# A nanobody against a bacterial DUF3553 domain-containing protein

The target is a DUF3553 domain-containing protein from bacteria: MSIARSQLSPEQLAHKWNRRFPIGTRVRYWTGTRDKPGKVSVTKSEAQVLGGHTAVLWVEGESGCISLSHVEPIAGGAA

The starting nanobody, numbered sequentially like the target: QVQLQESGGGLVQAGGSLRLSCAASGSISSINIMGWYRQAPGKEREFVAGITNSGYTNYADSVKGRFTISRDNAKNTVYLQMNSLKPEDTAVYYCAVKLFERGDDGGYYKPTSDYWGQGTQVTVSS

Modelled complex:
Amino acid sequence: MSIARSQLSPEQLAHKWNRRFPIGTRVRYWTGTRDKPGKVSVTKSEAQVLGGHTAVLWVEGESGCISLSHVEPIAGGAA
Amino acid sequence: QVQLQESGGGLVQAGGSLRLSCAASGSISSINIMGWYRQAPGKEREFVAGITNSGYTNYADSVKGRFTISRDNAKNTVYLQMNSLKPEDTAVYYCAVKLFERGDDGGYYKPTSDYWGQGTQVTVSS
């Protein structure tokens, strides 16, 4: 098994996201497993590190925050 | 249960500085955000600044460049350095701690509990 995916740290993941996607980006996101349809919203925060090991962000309409592994940008309300 | 002890409020002239402290004790989960909110008479409580357990900070636009939030994780203490104070900064300042728990597959962090301090008065005279 390759470990060449020397994984980006959560801090690096957050930085990578924030360079590419401003606050207000339309996203599809999941609050559970990704085998469900996912929900659509807009981001209302930058990506941030929470818990010391996970990059997260907040979206409109959710009181909790979403891991970047569960968020995908979408083009202008393709929903 | 989390207890919050605020200190550092007071009366100061415009242009002055104050440093607020808030020590948290009790059962604090490793996933948390500490922060400061304020409420002026006749207004809604508003967000001032927050800092995650990993050190990410956010500020209300009205305080950016003048206020700095920091934390000491060993002491579970959050600080708010307030510089260039203005009369409109006059308010009761509340320390807050927001706790989170991780969802089943790690994709969602659910807020579980919010704890609030008693508030400390900051008065900025012109």
């Amino acid at each position: 098994m390759s470990i060449a995916r020397s994984q980006l740290s959560p801090e690096q993941l957050a930085h990578k996201w924030n360079r590419r996607f401003p606050i207000g980006t339309r996203v599809r996101y999941w609050t559970g497993t990704r085998d469900k349809p996912g929900k659509v919203s807009v981001t209302k925060s930058e990506a941030q590190v929470l818990g010391g090991h996970t990059a997260v962000l907040w979206v409109e309409g959710e009181s909790g925050c979403i891991s970047l592994s569960h968020v995908e940008p979408i083009a202008g309300g393709a929903a | 249960q989390v207890q919050l002890q605020e200190s550092g409020g007071g009366l100061v002239q415009a242009g002055g500085s104050l440093r607020l402290s808030c020590a948290a004790s009790g059962s604090i989960s490793s996933i948390n955000i500490m922060g400061w909110y304020r409420q002026a008479p006749g207004k809604e409580r508003e967000f001032v600044a927050g800092i995650t357990n990993s050190g990410y900070t956010n500020y209300a636009d009205s305080v950016k460049g003048r206020f700095t939030i920091s934390r000491d994780n060993a002491k579970n203490t959050v600080y708010l350095q307030m510089n260039s104070l203005k009369p409109e900064d006059t308010a009761v300042y509340y320390c807050a701690v927001k706790l989170f728990e991780r969802g089943d597959d790690g994709g969602y962090y659910k807020p579980t509990s919010d704890y609030w301090g008693q508030g400390t008065q900051v008065t900025v005279s012109s």

All structures and binding outcomes here are computed predictions, not measurements.

## Round 1

The binder takes alanine in place of Ser30, isoleucine in place of Gly107, valine in place of Tyr109 and threonine in place of Pro111. Ser30 grazes target Gly51. In CDR3, Gly107 pairs backbones with target Ser67, and Pro111 rests on target Ser63 and Gly64. Tyr109 lies against target Leu50, Thr54, Val56 and Cys65, hydrogen-bonding to Thr54 and the Cys65 backbone.

The predicted loss is large, and no reliable pose emerges. Valine cannot match tyrosine's reach, but the blame could lie with any of the swaps.

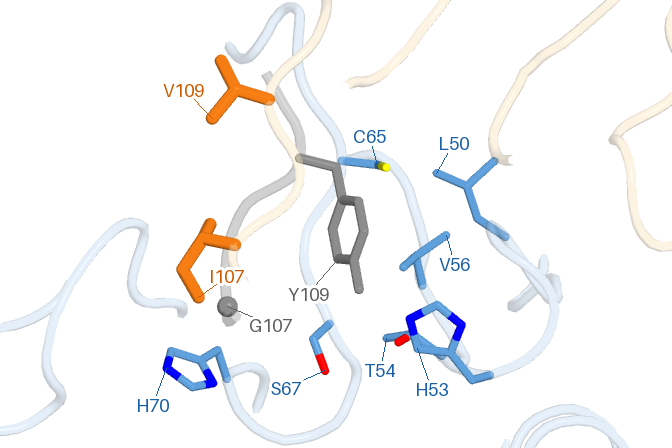
Binder Val109 and Ile107 overlaid on the parent pose near target Thr54, Cys65 and Ser67, with old side chains gray, new ones orange and target residues blue. Throughout, dashed lines are the polar contacts of just the one model drawn; the description keeps to bonds found in a majority of the models.

## Round 2

CDR3 receives glutamine in place of Asp105, serine in place of Gly107, arginine in place of Tyr108 and leucine in place of Tyr109. Asp105 touches target Gly32 and hydrogen-bonds to His70 and the Thr33 backbone. Tyr108 covers target Thr31, Gly64 and Ile66, bonding to Glu62 and the Gly64 backbone.

This variant is a poorer predicted binder, with no dependable placement. Losing both aromatic rings plausibly weakens the loop's grip.

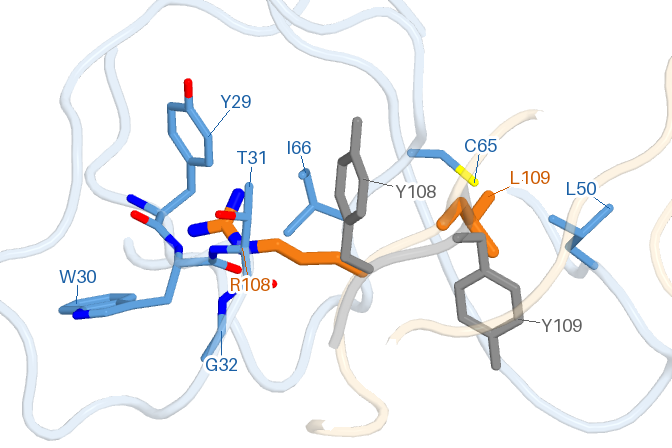
Binder Leu109 and Arg108 overlaid on the parent pose near target Thr31, Leu50 and Ile66.

## Round 3

The swaps put lysine in place of Arg102, glycine in place of Tyr108, and tryptophan in place of both Tyr109 and Pro111. Arg102 hydrogen-bonds to target His53 and Thr54, while the others line the target's Ser63 to Ile66 stretch.

The modelled interaction gets much weaker, and the pose is uncertain. Glycine may leave a gap while the tryptophans crowd their surroundings.

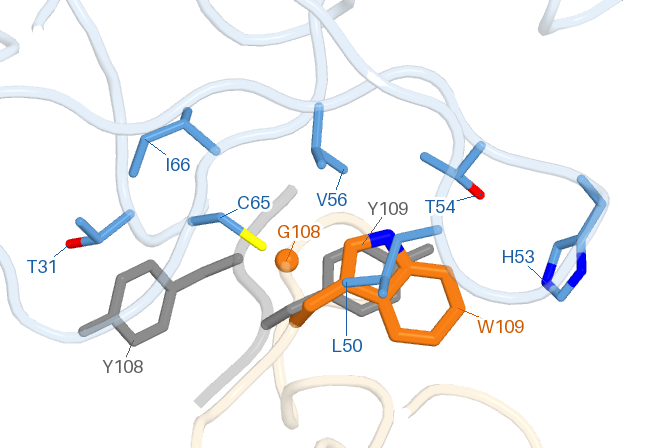
Binder Trp109 and Gly108 overlaid on the parent pose near target Thr31, Val56 and Cys65.

## Round 4

CDR2 gets tryptophan in place of Tyr56, which sits on the target strand at Gln48 and Val49.

The swap is predicted to boost binding and enters the parent sequence. Trp56 keeps those contacts and also reaches Glu11 and Ala14 on a target helix. Bridging strand and helix with a broader ring probably outweighs the loss of binder Ser54's hydrogen bond to the target Val49 backbone.

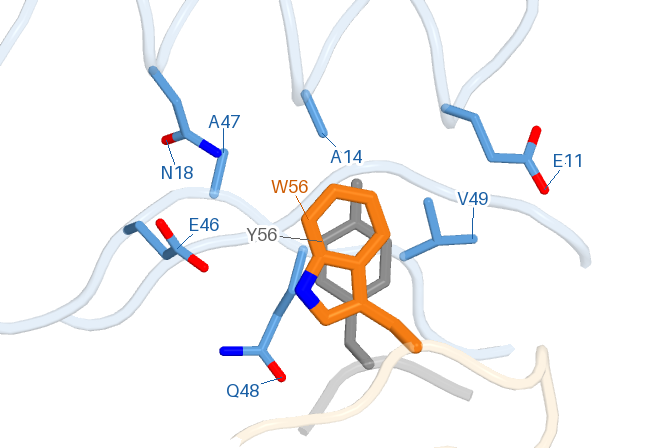
Tryptophan in place of binder Tyr56, with target Glu11, Ala14, Gln48 and Val49.

## Round 5

Next comes glutamine in place of Asn58, a CDR2 residue that hydrogen-bonds to target Gln48.

The result is a predicted loss. Gln58 only brushes that partner. Binder Ser54 regains its bond, but binder Ile31 and Thr52 lose their packing against target Gly51 and Val49, respectively. The longer amide seems to fit less well in this setting.

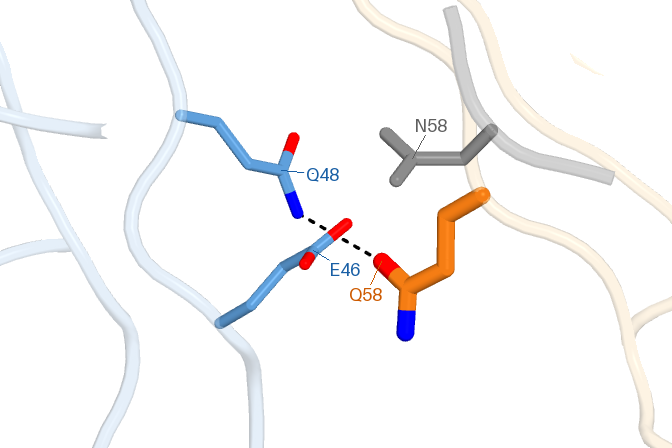
Glutamine in place of binder Asn58, beside target Glu46 and Gln48.

## Round 6

This round combines valine in place of Thr52, aspartate in place of Asn53, asparagine in place of Gly107 and lysine in place of Tyr109. Thr52 contacts target Val49 and Leu50 and bonds to the Val49 backbone, while Asn53 bonds to the target Gly51 backbone. Gly107 and Tyr109 pair with the target strand at Ser67 and Cys65.

Predicted binding falls sharply, leaving no trustworthy pose. Removing the hydroxyl at 52 and bringing a charge near target Val56 are both possible causes.

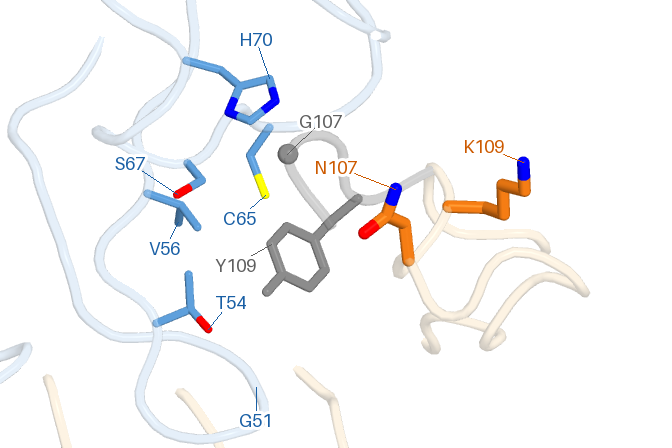
Binder Lys109 and Asn107 overlaid on the parent pose near target Thr54, Val56 and Ser67.

## Round 7

Aspartate in place of Asn53, the binder residue bonded to the target Gly51 backbone, is now tried alone.

It makes a better predicted binder and is carried forward. Asp53 bonds to the backbones of both Gly51 and Gly52 in the target, probably because a carboxylate is well suited to the exposed NH groups of a glycine loop.

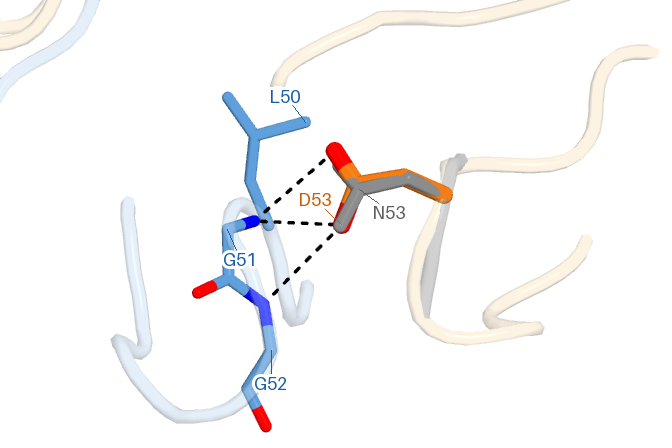
Aspartate in place of binder Asn53, with target Leu50, Gly51 and Gly52.

## Round 8

The binder takes asparagine in place of Asp53, tyrosine in place of Trp56, serine in place of Lys98 and glutamate in place of Asp114. Asp53 holds the target's glycine loop, and Trp56 spans its helix and strand, including His15. Lys98 and Asp114, in CDR3, have no persistent target contact.

A large predicted loss follows, without a convincing pose. Both earlier gains are undone, yet the starting design had a pose without them, so the swaps at 98 and 114 may also unsettle CDR3.

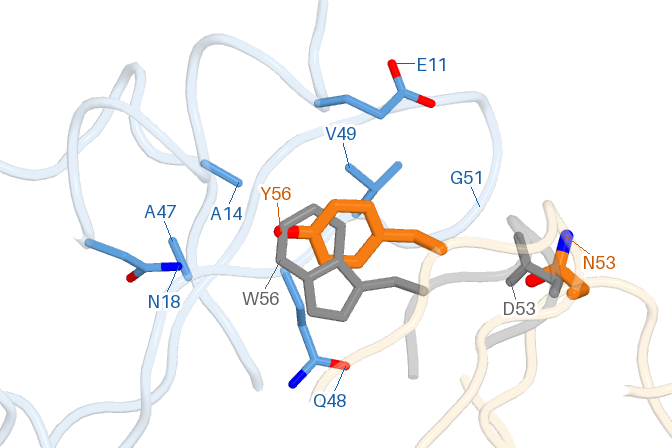
Binder Tyr56 and Asn53 with target Ala14, Gln48, Val49 and Gly51.

## Round 9

CDR1 receives aspartate in place of Ile31, which leans on target Leu50 and Gly51.

This is predicted to diminish binding. Asp31 keeps only the Leu50 contact, and binder Ile33 and Thr52 both lose theirs with that leucine. A charge with no hydrogen-bond partner appears to loosen this nonpolar cluster.

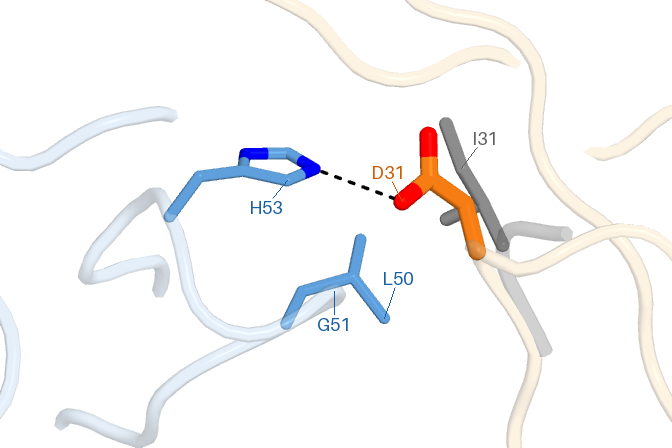
Aspartate in place of binder Ile31, near target Leu50, Gly51 and His53.

## Round 10

The swaps are serine in place of both Thr52 and Asp53, phenylalanine in place of Ser54 and leucine in place of Tyr109. The three CDR2 residues follow the target from Val49 to Gly52, while Tyr109 bonds to target Thr54 and Cys65.

The modelled interaction gets weaker. Ser52 keeps its bond to target Val49, but Ser53 loses the glycine-loop bonds. Leu109 preserves backbone pairing and nonpolar packing without bonding to target Thr54. Phe54 reaches target Gly52, and binder Phe100 gains target Leu50 and Cys65, but this packing apparently cannot replace the lost polar contacts.

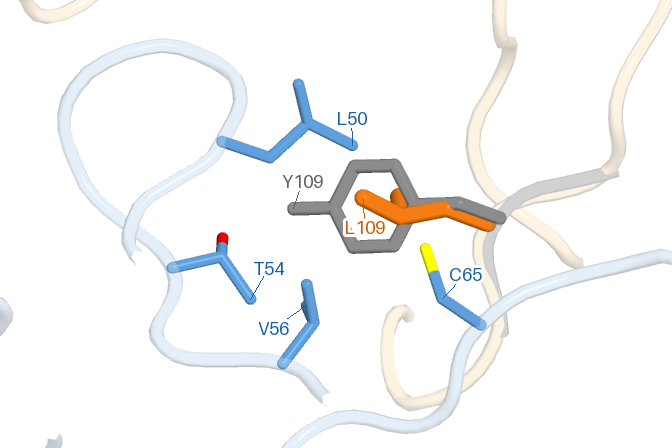
Leucine in place of binder Tyr109, with target Leu50, Thr54, Val56 and Cys65.

## Round 11

The only change is tryptophan in place of Gly107, whose backbone pairs with target Ser67.

The variant is a far poorer predicted binder and cannot be placed reliably. Close backbone pairing may leave little room for a side chain, or the loop may need a conformation that favors glycine.

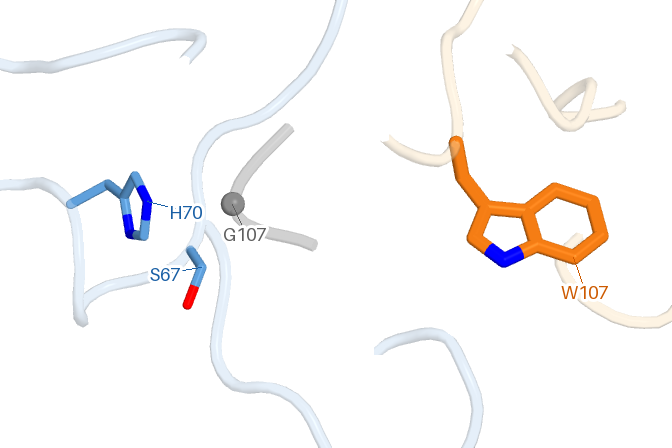
Binder Trp107 overlaid on the parent pose beside target Ser67 and His70.

## Round 12

The binder gets isoleucine in place of Tyr108, which covers target Thr31, Gly64 and Ile66 and bonds to Glu62 and the Gly64 backbone.

Predicted binding declines. Ile108 touches the same surface but forms neither hydrogen bond, suggesting that nonpolar contact alone is insufficient.

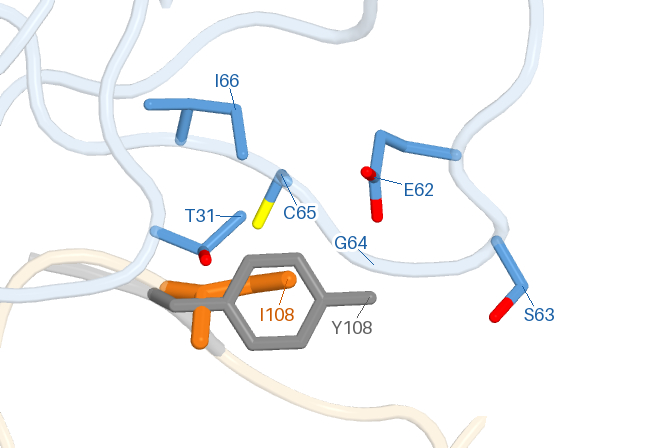
Isoleucine in place of binder Tyr108, with target Thr31, Glu62, Gly64 and Ile66.

## Round 13

The same site takes leucine in place of Tyr108, with its packing and its bonds to target Glu62 and Gly64.

This too is a predicted loss. Leu108 lacks those bonds and also misses target Ile66. Both aliphatic variants point to the value of tyrosine's ring and hydroxyl.

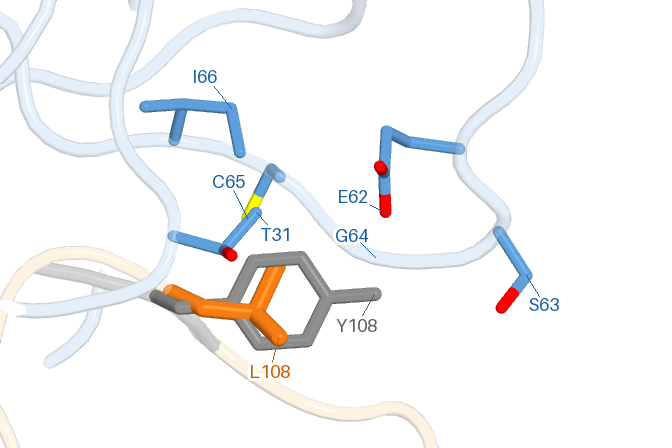
Leucine in place of binder Tyr108, with target Thr31, Glu62, Gly64 and Ile66.

## Round 14

This variant has aspartate in place of Ile31, valine in place of Ile33, serine in place of Thr57 and glutamine in place of Asn58. Ile31 touches target Leu50 and Gly51, and Ile33 touches target Leu50 and Trp58. Thr57 makes no lasting contact, while Asn58 bonds to target Gln48.

The modelled interaction gets stronger, and all four swaps join the parent sequence. Asp31 stays on target Leu50 and now bonds to His53. Gln58 bonds to target Gln48 and reaches Ser45, while Ser57 skims Gln48. Val33 retains target Trp58 but, like binder Thr52, loses Leu50. Binder Tyr109 gains target His53.

Asp31 and Gln58 were each predicted losses alone. Their new surroundings may let them find polar partners, though no single swap can be credited.

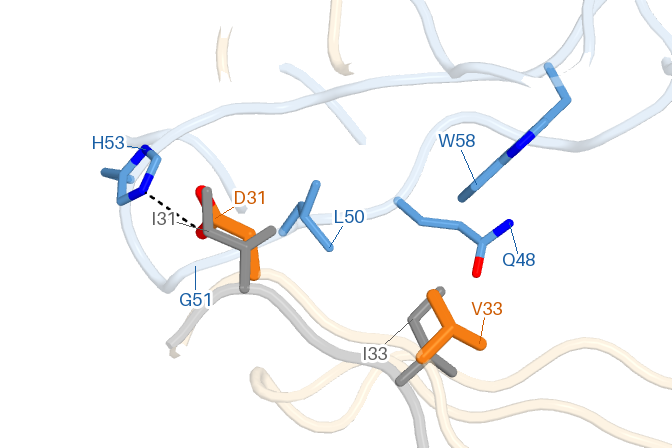
Binder Asp31 and Val33 with target Leu50, His53 and Trp58.

## Round 15

CDR3 takes isoleucine in place of Phe100, glutamine in place of Asp105, proline in place of Gly107 and phenylalanine in place of Tyr108. In that order, the old residues engage target Trp58, Gly32 and Thr33, Ser67, and the patch around Glu62 and Gly64.

The swaps are predicted to diminish binding greatly, and no credible pose remains. Proline lacks a backbone NH and phenylalanine a hydroxyl, so lost hydrogen bonds may contribute.

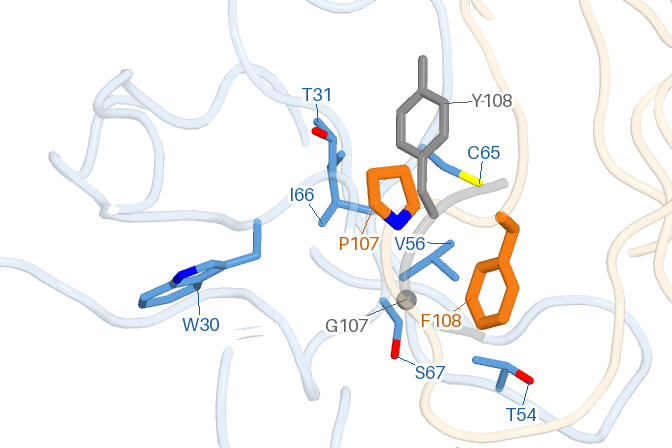
Binder Phe108 and Pro107 overlaid on the parent pose near target Thr31, Ile66 and Ser67.

## Round 16

The swap is alanine in place of Ser113, a CDR3 residue with no regular target contact.

Predicted binding is essentially unchanged, and the parent sequence stays. Ala113 also makes no steady contact, and binder Thr52's loss of packing on target Val49 has no evident cost.

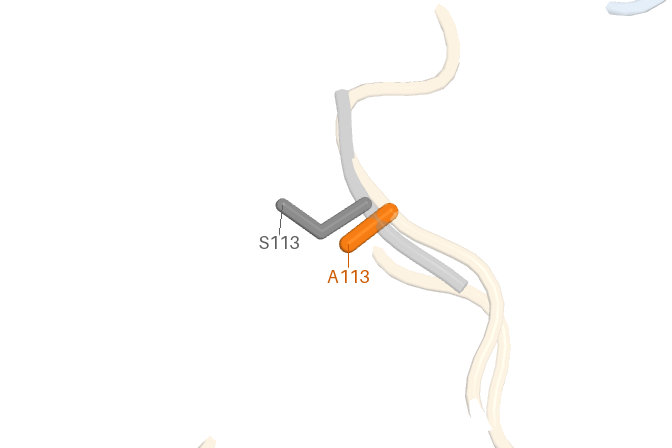
Alanine in place of binder Ser113, with no target residue close enough to draw.

## What the target asks of a binder

The best design comes from round 14. It is a far better predicted binder than the start, with a moderately confident interface: QVQLQESGGGLVQAGGSLRLSCAASGSISSDNVMGWYRQAPGKEREFVAGITDSGWSQYADSVKGRFTISRDNAKNTVYLQMNSLKPEDTAVYYCAVKLFERGDDGGYYKPTSDYWGQGTQVTVSS

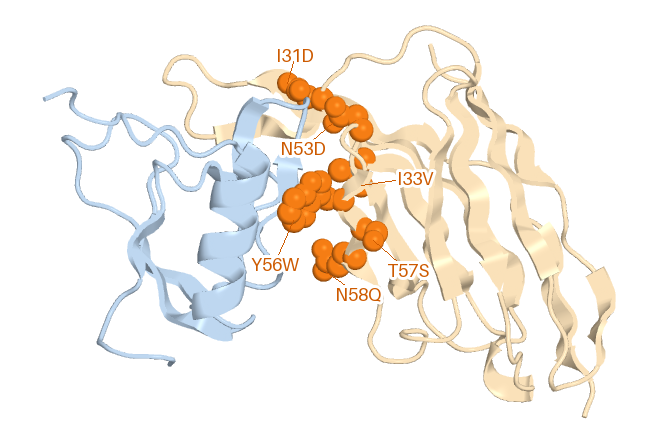
The final complex, with the target pale blue, the binder pale orange and side chains that differ from the start as orange spheres.

The predictions favor a CDR3 that pairs backbones with target Cys65 and Ser67, using glycine at 107 and tyrosine at 108 and 109. The tyrosines combine packing with hydrogen bonds to target Glu62 and Thr54, though only Gly107 and Tyr108 were tested singly. Binder Phe100, Asp105 and Pro111 supply flanking contacts.

In CDR2, they favor a broad aromatic at 56 to bridge the target's helix and strand, aspartate at 53 for its glycine loop, and a small hydroxyl residue at 52 for the target Val49 backbone. Binder Asp31 and Gln58 are favored only in the combination with Val33 and Ser57, where they bond to target His53 and Gln48.

The predictions argue against bulk at 107, aliphatic replacements at 108, an unpartnered charge beside target Leu50, and rewriting several CDR3 contacts at once.